Mutating a minibinder against a YkgJ family cysteine cluster protein

The target is a YkgJ family cysteine cluster protein from Burkholderiales.

Target sequence: MNTADKSAVSIVDKYFSLLPERQCGECMVCCEYMPISAKGLIKPAQTLCPHVIVNRGCSIYETRPKVCRTWHCLWRRDASMPNEMRPDKSRMIFSLIVHEDERSLFEQAHITCIAMASKSDYAIPMVSETIQRYIDEGALPVWLSYGGGKQLVYPDPELADAIDRPVSTRFTEKVAEGKQWRARYENLQENLLRKNGLLECQFVKR

Starting binder: SYSSEEMKKILKILFAIFAILVVSKIRNNGADEEEETKKFLKKVRKQIRKLMPGASEKTVDELVEFAAENLKSVLSS

Structure prediction before any mutation:
Amino acid sequence: MNTADKSAVSIVDKYFSLLPERQCGECMVCCEYMPISAKGLIKPAQTLCPHVIVNRGCSIYETRPKVCRTWHCLWRRDASMPNEMRPDKSRMIFSLIVHEDERSLFEQAHITCIAMASKSDYAIPMVSETIQRYIDEGALPVWLSYGGGKQLVYPDPELADAIDRPVSTRFTEKVAEGKQWRARYENLQENLLRKNGLLECQFVKR
Amino acid sequence: SYSSEEMKKILKILFAIFAILVVSKIRNNGADEEEETKKFLKKVRKQIRKLMPGASEKTVDELVEFAAENLKSVLSS
């Protein structure tokens, strides 16, 4: 243990175990926001799970599907996140994404910071400080997710593109008819250009 | 073209990504630990050579051993 890289062990502790003192309580955000495709339960994204009892939580908590027992937001795993970062309070979901199929290096496994309400919420000091803490830790790639798209903010996207297969840096929006999306790249790219410590999220126009 | 400090950061990220993949395959999919460790080491060596094409065999071997020790620690925790 002493000769090993402590950030690798810390990753396992953060991403594959839970803090016993952190229970979902009244938070039902992942029960509504996240899609579920499991035996006996198919739930589209952004649809309240039929097993949620308002103000009580999951009515089948002890017997919930495996995906619900194995996936948990990072608030439940990371003691450094303030209690106010619980998703129902912050309107943000922080999560580990691990793809089983082959992806580019910086998409293969990463932290995602999902803004459920507004992209302006990335500028809220508690939120931006939390994102910056993960960037400063530097253990995994960090992505922002909003409106059905995502944007790499750590490591530097130009460096990431030089090292491995191109990473999707565009957000897409669904447009009327069909499944084509309109990129919102310009707006979220300004968040990429913000400097640490600038709580009002200063932007550099492109 | 990249500084030594930037390269160290990238190597740490690379090791972490591959380690998480191994843990996920073993814990979630029941994959064989020995087989996944071999795949891990092969991927790590390939990426080190890509990132550090001028590195000596000794340097590459040392980095692979470091990654292997980290994976062992992760799997045993």
């Amino acid at each position: 243990m002493n000769t090993a890289d402590k950030s690798a062990v810390s990753i396992v502790d953060k991403y594959f175990s839970l803090l016993p003192e952190r229970q979902c309580g009244e938070c039902m955000v992942c029960c509504e926001y996240m899609p579920i495709s499991a035996k006996g339960l198919i739930k589209p994204a952004q649809t309240l799970c039929p097993h949620v009892i308002v103000n009580r939580g999951c009515s089948i908590y002890e017997t919930r599907p495996k995906v619900c027992r194995t996936w948990h937001c990072l608030w439940r795993r990371d003691a450094s996140m303030p209690n106010e970062m619980r998703p129902d309070k912050s309107r943000m979901i922080f999560s580990l994404i691990v793809h089983e199929d082959e992806r580019s290096l910086f998409e293969q496994a990463h932290i995602t910071c999902i803004a459920m309400a507004s992209k302006s919420d990335y500028a809220i000091p508690m939120v931006s400080e939390t994102i910056q803490r993960y960037i400063d830790e530097g253990a995994l790639p960090v992505w922002l997710s909003y409106g059905g798209g995502k944007q790499l903010v750590y490591p530097d996207p130009e460096l990431a593109d030089a090292i491995d297969r191109p990473v999707s840096t565009r957000f897409t929006e669904k447009v009327a008819e069909g499944k084509q999306w309109r990129a919102r790249y310009e707006n979220l790219q300004e968040n990429l250009l913000r400097k640490n410590g600038l709580l009002e999220c200063q932007f550099v126009k492109r | 073209s990249y500084s030594s400090e930037e390269m160290k950061k990238i190597l740490k990220i690379l090791f972490a990504i591959f380690a998480i993949l191994v843990v996920s395959k073993i814990r979630n999919n029941g994959a064989d630990e020995e087989e996944e460790t071999k795949k891990f080491l092969k991927k790590v060596r390939k990426q080190i050579r890509k990132l550090m094409p001028g590195a000596s065999e000794k340097t590459v071997d040392e980095l692979v051993e470091f990654a292997a020790e980290n994976l062992k620690s992760v799997l045993s925790s």

All structures here are computed, and the effect of each mutation is inferred from those predictions rather than measured.

What happens when the binder takes K12Y and S73H? Lys12, in its first helix, only grazes the target's Asp5 and Ala139, while Ser73, in its third, brushes the target's Ala4 and Val9.

Result: The design ranks far worse, and the starting binder remains the current lead. The model cannot place the variant with confidence, so there are no reliable contacts to explain the drop or to divide the blame.

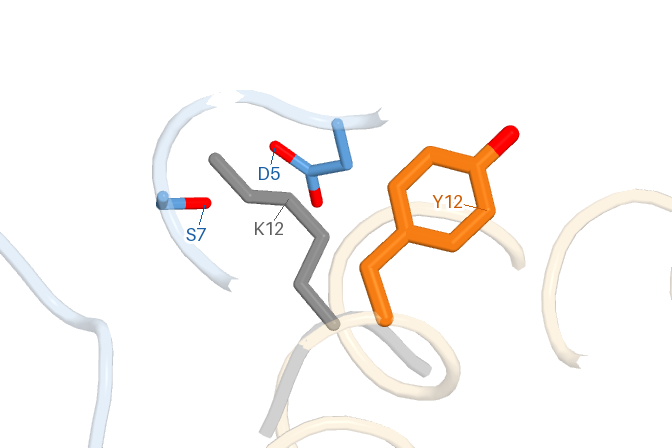
K12Y near target Asp5 and Ser7, with the variant laid onto the earlier pose; old side chains are gray, new ones orange and target residues blue. Dashes in these pictures mark polar contacts in a single prediction; a bond that most other predictions lack is treated as absent in the text.

How do A16S and S24H, both in the first helix, fare? Ala16 lightly touches the target's Ala139 and Leu140, and Ser24 rests against the target's Phe16.

Result: Computed binding goes up, and this design becomes the current lead. Ser16 hydrogen-bonds to the backbone of target Ala139, while His24 packs against and hydrogen-bonds to target Tyr15 and Glu100. Binder Lys12 also gains hydrogen bonds, though binder Asn29 loses one. A small hydroxyl and a longer polar ring plausibly reach partners the old residues could not, but neither mutation can claim the gain alone.

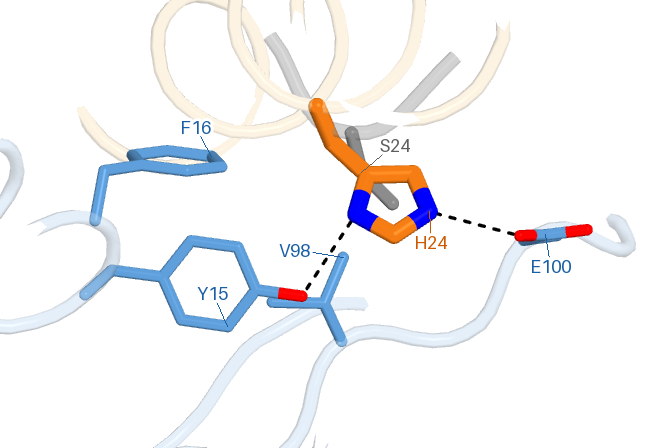
S24H among target Tyr15, Phe16, Val98 and Glu100.

What about Y2F with L21M? Tyr2, in the binder's opening loop, lies on the target's helical Leu159 and Ile163. Leu21, in the first helix, packs against target Gln108.

Result: The ranking is essentially unchanged, so the current lead stays. Phe2 keeps the same partners, suggesting that the tyrosine hydroxyl adds little. Met21 also reaches target Val98, but binder Ile20 loses that contact, so the packing may simply be redistributed.

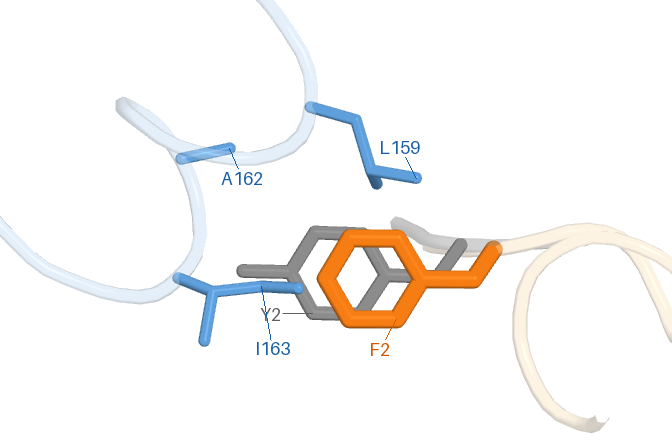
Y2F beside target Leu159, Ala162 and Ile163.

What do I13Q, I20T and F66K do together? In the first helix, Ile13 covers target Pro141, Tyr154 and Pro155, and Ile20 meets target Ile11, Val98 and Leu140. Phe66, in the third helix, has no lasting contact with the target.

Result: Predicted affinity holds about level, and the mutations are not kept. The pose shifts. Gln13 hydrogen-bonds to the backbone of target Gly138 and Leu140, Thr20 settles against target Phe16, Leu96 and Ala109, and Lys66 stays clear. The new bonds may compensate for giving up hydrophobic surface.

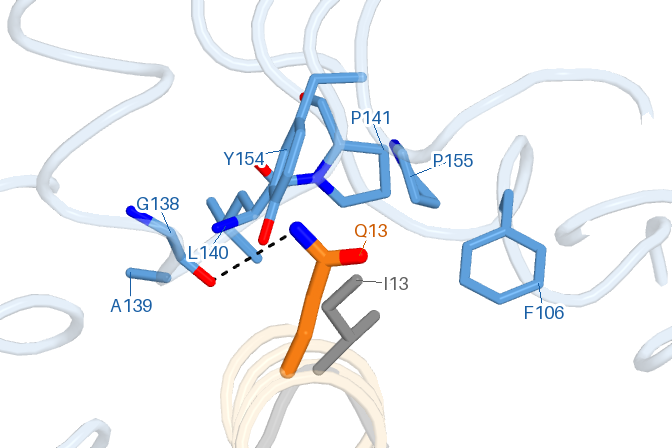
I13Q among target Phe106, Gly138, Leu140, Pro141 and Tyr154.

How does the binder respond to S16Q, L21I and N28T along its first helix? Ser16 bonds to the backbone of target Ala139, Leu21 leans on target Gln108, and Asn28 skims target Tyr15 and Phe16.

Result: This design is less likely to bind, by the model, and is dropped. In a shifted pose, Gln16 touches target Ala139 without the hydrogen bond, Ile21 adds target Ala109, and Thr28 has no steady partner. Losing serine's bond without much new packing at that position may contribute.

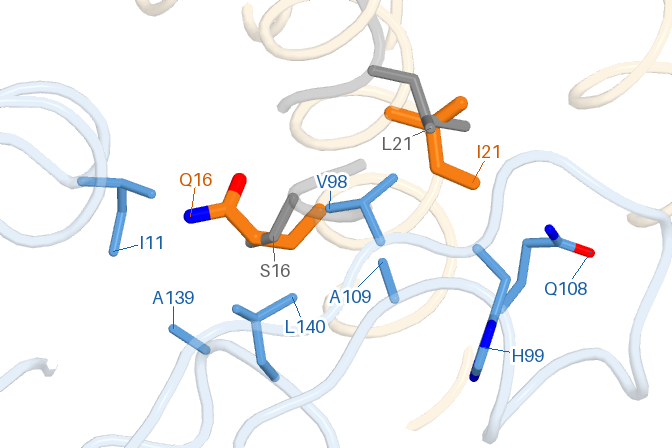
S16Q and L21I near target Val98, Gln108, Ala109 and Ala139.

Where do K12Y, I13M and H24A take the design? Lys12 now hydrogen-bonds to target Ser7 and the backbone of target Glu137. Ile13 sits on the target's Pro141, Tyr154 and Pro155, and His24 bonds to its Tyr15 and Glu100.

Result: It ranks about the same, leaving the current lead in place. The pose moves, Tyr12 makes no steady contact and Ala24 makes only faint ones. Flexible Met13 spreads onto target Phe106 and Leu140, and binder Asn28 bonds to target Glu100, possibly offsetting the losses. Neither Lys12 nor His24 appears indispensable, and K12Y is tolerated in this setting.

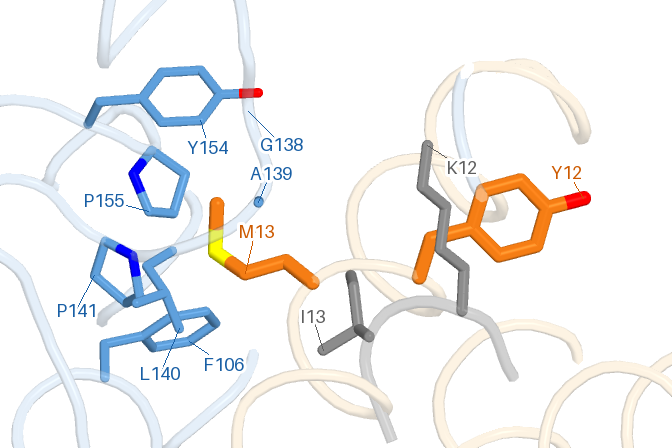
I13M and K12Y, shown with target Phe106, Ala139, Leu140, Pro141 and Tyr154.

What follows from pairing I13W with S16D? Ile13 lies against the target's Tyr154 and the prolines near it, while Ser16 holds the backbone of target Ala139.

Result: Computed binding falls sharply, and the pair is discarded. The binder shifts, with Trp13 packing on target Phe106, Tyr154 and Pro155 and bonding to the backbone of target Gly138. Asp16 loses the Ala139 bond and lies against target Ile11. A carboxylate cannot donate a hydrogen bond and is costly to bury beside a hydrophobic residue, which makes Asp16 the likelier cause.

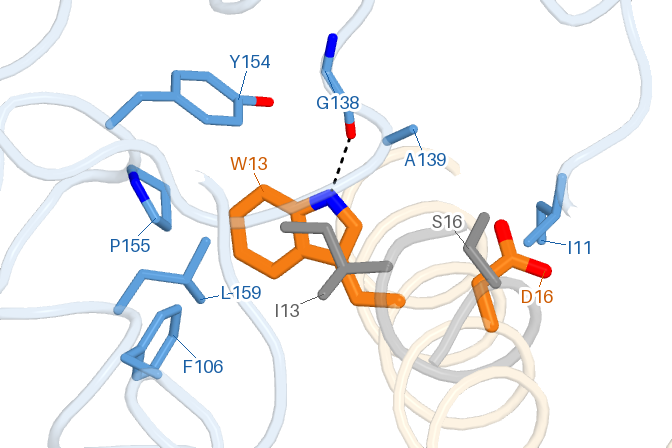
I13W and S16D with target Ile11, Phe106, Gly138, Ala139 and Tyr154.

And if the binder takes K12P and I20V? Lys12 bonds to target Ser7 and Glu137, and Ile20 packs among target Ile11, Val98 and Leu140.

Result: The design ranks worse and is set aside. In the altered pose, Pro12 hardly reaches target Ala139, while Val20 finds target Phe16, Leu96, Ala109 and Leu140. An earlier design tolerates a smaller residue at position 20, so suspicion falls on proline, which lacks the backbone NH that a helix relies on.

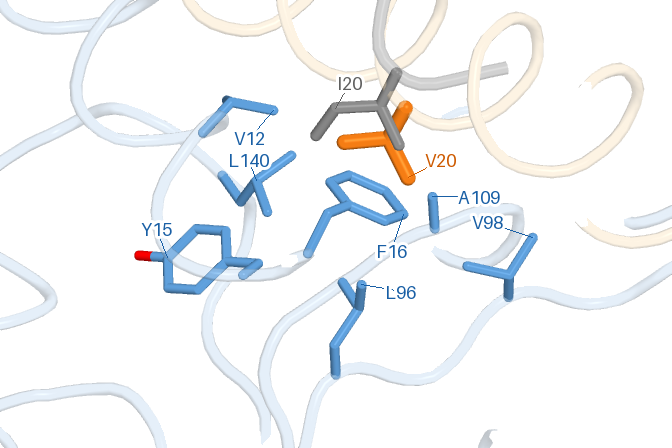
I20V among target Phe16, Leu96, Val98, Ala109 and Leu140.

What is the effect of E6R and K9Y, near the start of the first helix? Glu6 rests on target Leu159, and Lys9 just reaches target Tyr154.

Result: There is no real change in predicted affinity, and the current lead stands. Arg6 forms a salt bridge with target Asp156, and Tyr9 packs on target Tyr154, Pro155 and Leu159. Binder Lys12 meanwhile loses its bond to target Ser7. Attractive new contacts need not add up to a net gain.

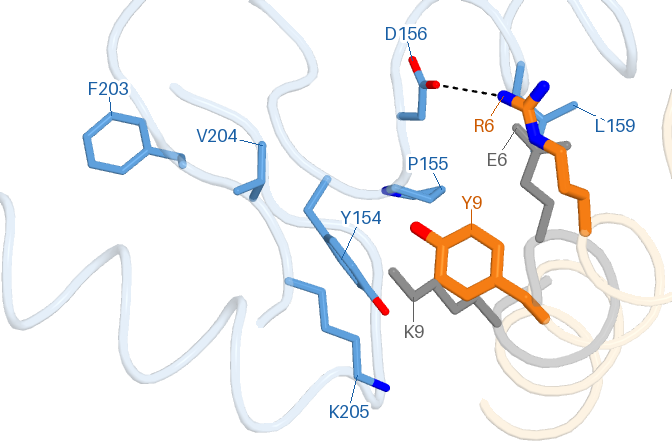
K9Y and E6R near target Tyr154, Pro155, Asp156 and Leu159.

How do I13V, I17L and S77I compare? Ile13 covers the patch around target Tyr154, and Ile17, a helical turn along, contacts target Leu105, Gln108, Ala109 and Pro141. Ser77, the binder's final residue, grazes target Val9 and Asp13.

Result: By the model, binding is about as likely as before, and nothing is carried forward. Val13 keeps its patch and adds target Leu140, Leu17 retains only target Gln108 and Pro141, and Ile77 packs on target Val9, Val12 and Asp13. These modest hydrophobic gains and losses may cancel.

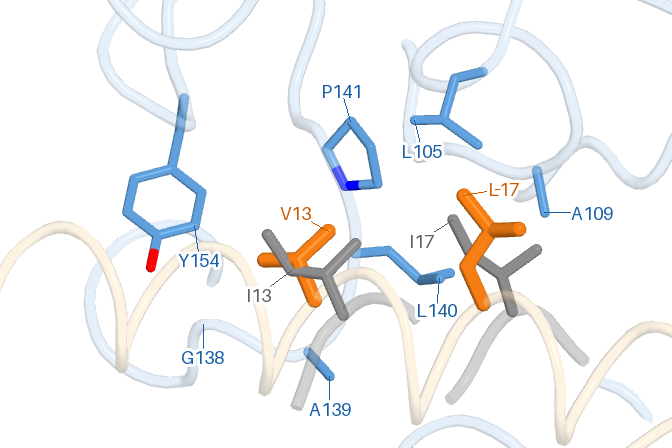
I13V and I17L with target Leu105, Ala109, Leu140, Pro141 and Tyr154.

What comes of I10S with K12R? Ile10, in the first helix, nestles among target Phe106, Pro155, Leu159 and Ile163. Lys12 bonds to target Ser7 and the backbone of target Glu137.

Result: The design ranks level with the current lead, which stays. Ser10 touches only target Ile163, and Arg12, another long cationic residue, preserves the Glu137 bond. Despite its snug fit, Ile10 seems replaceable, perhaps because binder Lys9 moves onto target Leu159.

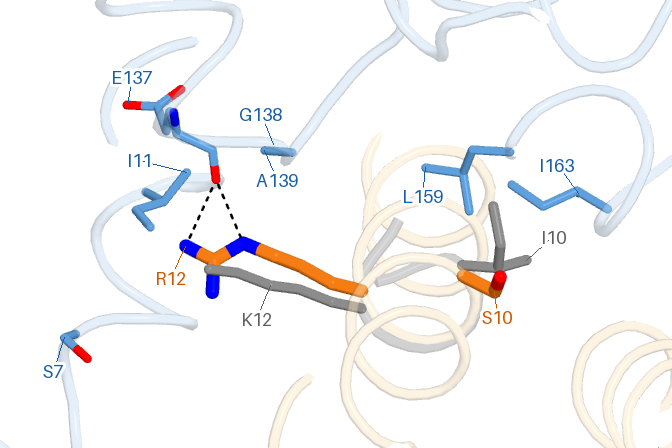
K12R and I10S near target Ser7, Glu137, Gly138, Leu159 and Ile163.

How does the design fare with Y2R and I13V? Tyr2 covers target Leu159 and Ile163, and Ile13 meets target Pro141, Tyr154 and Pro155.

Result: Computed binding stays about where it is, and the pair is not adopted. Arg2 has no stable target contact, while Val13 packs on target Phe106, Leu140, Pro141 and Tyr154. Binder Leu14 also picks up target Leu105 and Phe106. The ring at position 2 is probably peripheral.

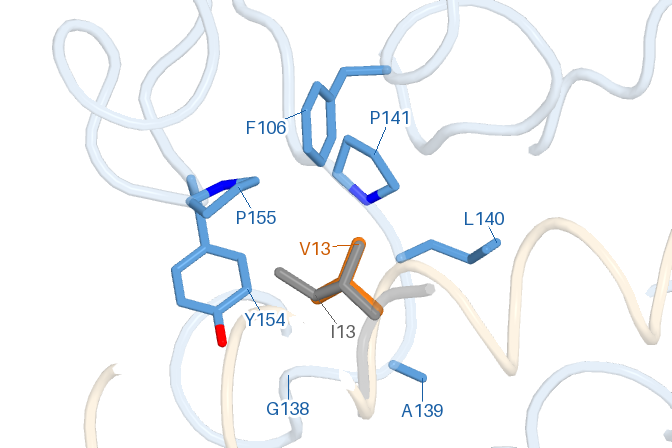
I13V among target Phe106, Leu140, Pro141 and Tyr154, with the old binder laid onto the new pose.

What do K12H, I13W and S16W do as a group? Lys12 bonds to target Ser7 and Glu137, Ile13 packs around target Tyr154, and Ser16 bonds to the backbone of target Ala139.

Result: Predicted affinity is higher, making this the new current lead. The pose shifts, and His12 only brushes the target. Trp13 packs on target Phe106, Tyr154, Pro155 and Leu159, with hydrogen bonds to Tyr154 and the Gly138 backbone. Trp16 spans target Ala8, Ile11, Val12 and Ala139. The large rings plausibly cover hydrophobic surface that smaller residues leave open. Since Trp13 also appears in the much lower-ranked Asp16 design, its value seems to depend on its neighbours.

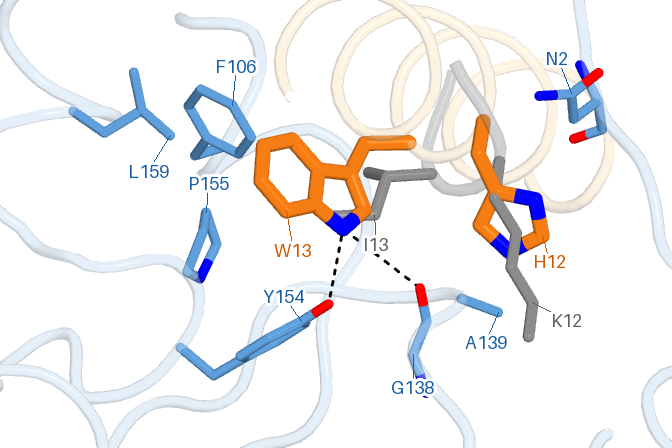
I13W and K12H with target Phe106, Gly138, Tyr154, Pro155 and Leu159.

What happens with K25Q, L63V and N70G? Lys25, in the first helix, lies against target Glu100. Leu63 and Asn70, in the third, make no steady contact with the target.

Result: Computed binding goes down, so the tryptophan design remains the current lead. Gln25 scarcely touches target Glu100, Val63 and Gly70 stay clear, and binder Trp13 loses its bonds to target Gly138 and Tyr154. Removing a positive charge beside glutamate could matter, as could loosening the third helix with a smaller side chain and a glycine.

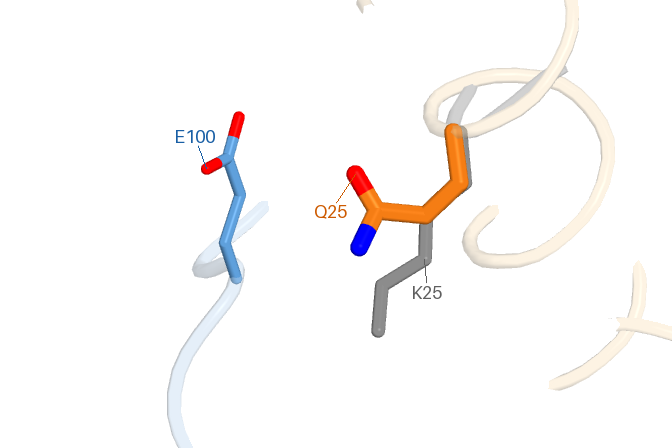
K25Q beside target Glu100.

How about I17Y, K25G and N29K? Ile17 fits among target Leu105, Phe106, Gln108 and Pro141. Lys25 touches target Glu100, and Asn29, farther along the helix, hydrogen-bonds to target Lys66 and Glu100.

Result: The design is much less likely to bind, by the model, and is rejected. Tyr17 bonds to the backbone of target Leu105 and Ala139, Gly25 loses contact, and Lys29 forms a salt bridge with target Glu100. But the pose shifts, and binder Trp13 loses its hold on target Gly138 and Tyr154. Tyrosine's bulk may displace the helix, and glycine may weaken it.

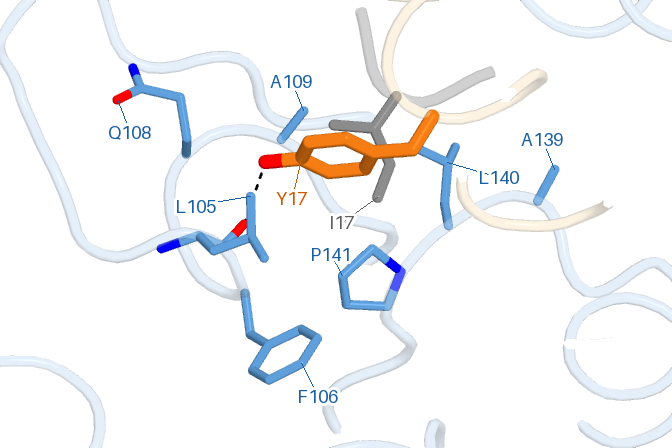
I17Y among target Leu105, Phe106, Gln108, Ala139 and Pro141.

What changes with W16N, F66Q and A67Y? Trp16 covers target Ala8, Ile11, Val12 and Ala139, whereas Phe66 and Ala67 have no regular target partners.

Result: Predicted affinity is lower, and the current lead is unchanged. Asn16 bonds to the backbone of target Ala139 but gives up the ring's packing. Gln66 grazes target Asn2, and Tyr67 stays clear. A single polar bond probably cannot replace that hydrophobic coverage, although the third-helix mutations may also disturb the fold.

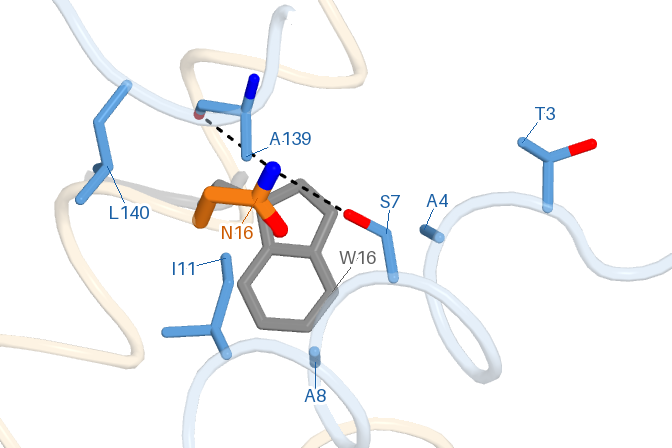
W16N near target Ser7, Ala8, Ile11 and Ala139.

What do L11M and V44P do? Neither Leu11, in the binder's first helix, nor Val44, in its second, steadily touches the target.

Result: This design ranks far worse and goes no further. The new residues make no steady contact either, yet the pose shifts. Binder Trp13 loses its bond to target Gly138, and binder Ile17 leaves target Phe106 and Pro141. The effect is probably indirect, with proline disrupting a helix that supports the binding face.

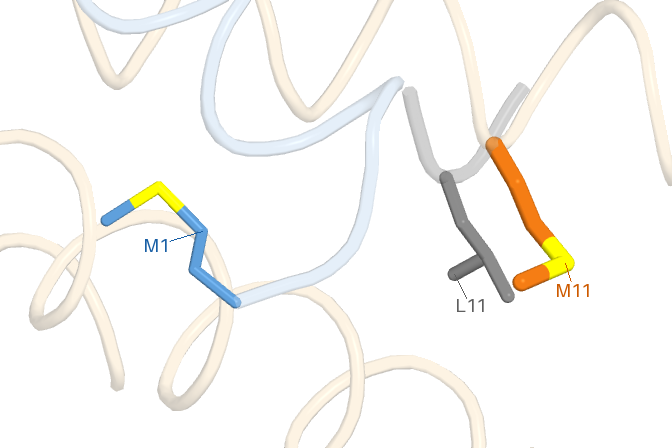
L11M shown with target Met1.

What is the outcome of I17M with N29Q? Ile17 packs against target Leu105, Phe106, Gln108 and Pro141, and Asn29 links target Lys66 and Glu100.

Result: Computed binding drops, and neither mutation is kept. In a shifted pose, Met17 packs only on target Leu105 and makes a backbone bond with target Ala139, while Gln29 keeps just the Glu100 bond. Binder Trp13 again loses its hydrogen bonds, and binder Glu6 comes close to the like-charged target Glu158. Compact, branched isoleucine may seat the helix better than methionine does.

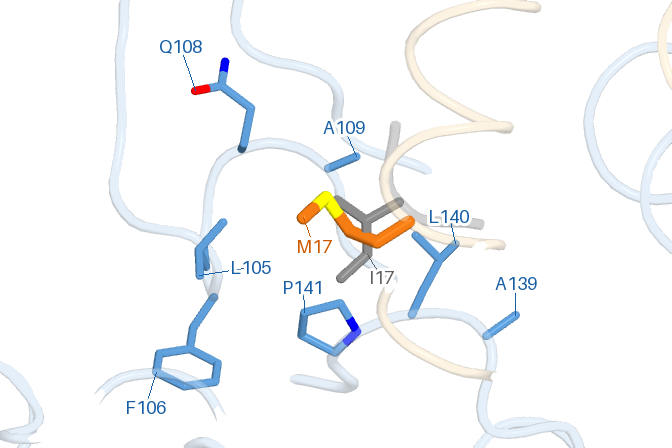
I17M among target Leu105, Phe106, Gln108, Ala139 and Pro141.

The best design overall is therefore the current lead, which differs from the start by K12H, I13W, A16W and S24H. It ranks better than the starting binder, and its interface is predicted with confidence.

Final binder: SYSSEEMKKILHWLFWIFAILVVHKIRNNGADEEEETKKFLKKVRKQIRKLMPGASEKTVDELVEFAAENLKSVLSS

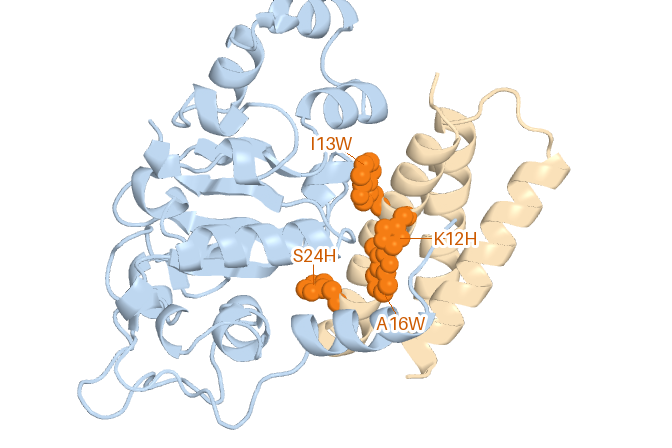
The whole final complex, with the target pale blue, the binder pale orange and the side chains that differ from the start as orange spheres.

The predictions favor a binder whose first helix presents a hydrophobic face, centred on positions 13, 16, 17 and 20. Tryptophans at 13 and 16 do best as a pair, introduced alongside His12. The first packs around target Phe106 and Tyr154 and bonds to the Gly138 backbone, and the second covers target Ala8, Ile11 and Val12. Position 17 appears to suit a branched aliphatic residue against target Leu105 and Pro141, while Ile20 and Leu21 continue the face toward target Leu96 and Val98. Beyond them, the favored design offers polar or positive side chains, His24, Lys25 and Asn29, to target Glu100. Binder positions 2, 6, 9 and 10 look more forgiving.

The predictions disfavor designs with aspartate, asparagine or glutamine at 16, tyrosine or methionine at 17, or proline or glycine introduced into a helix, even away from the interface. Each of these comes with other mutations, so the individual causes remain inferences.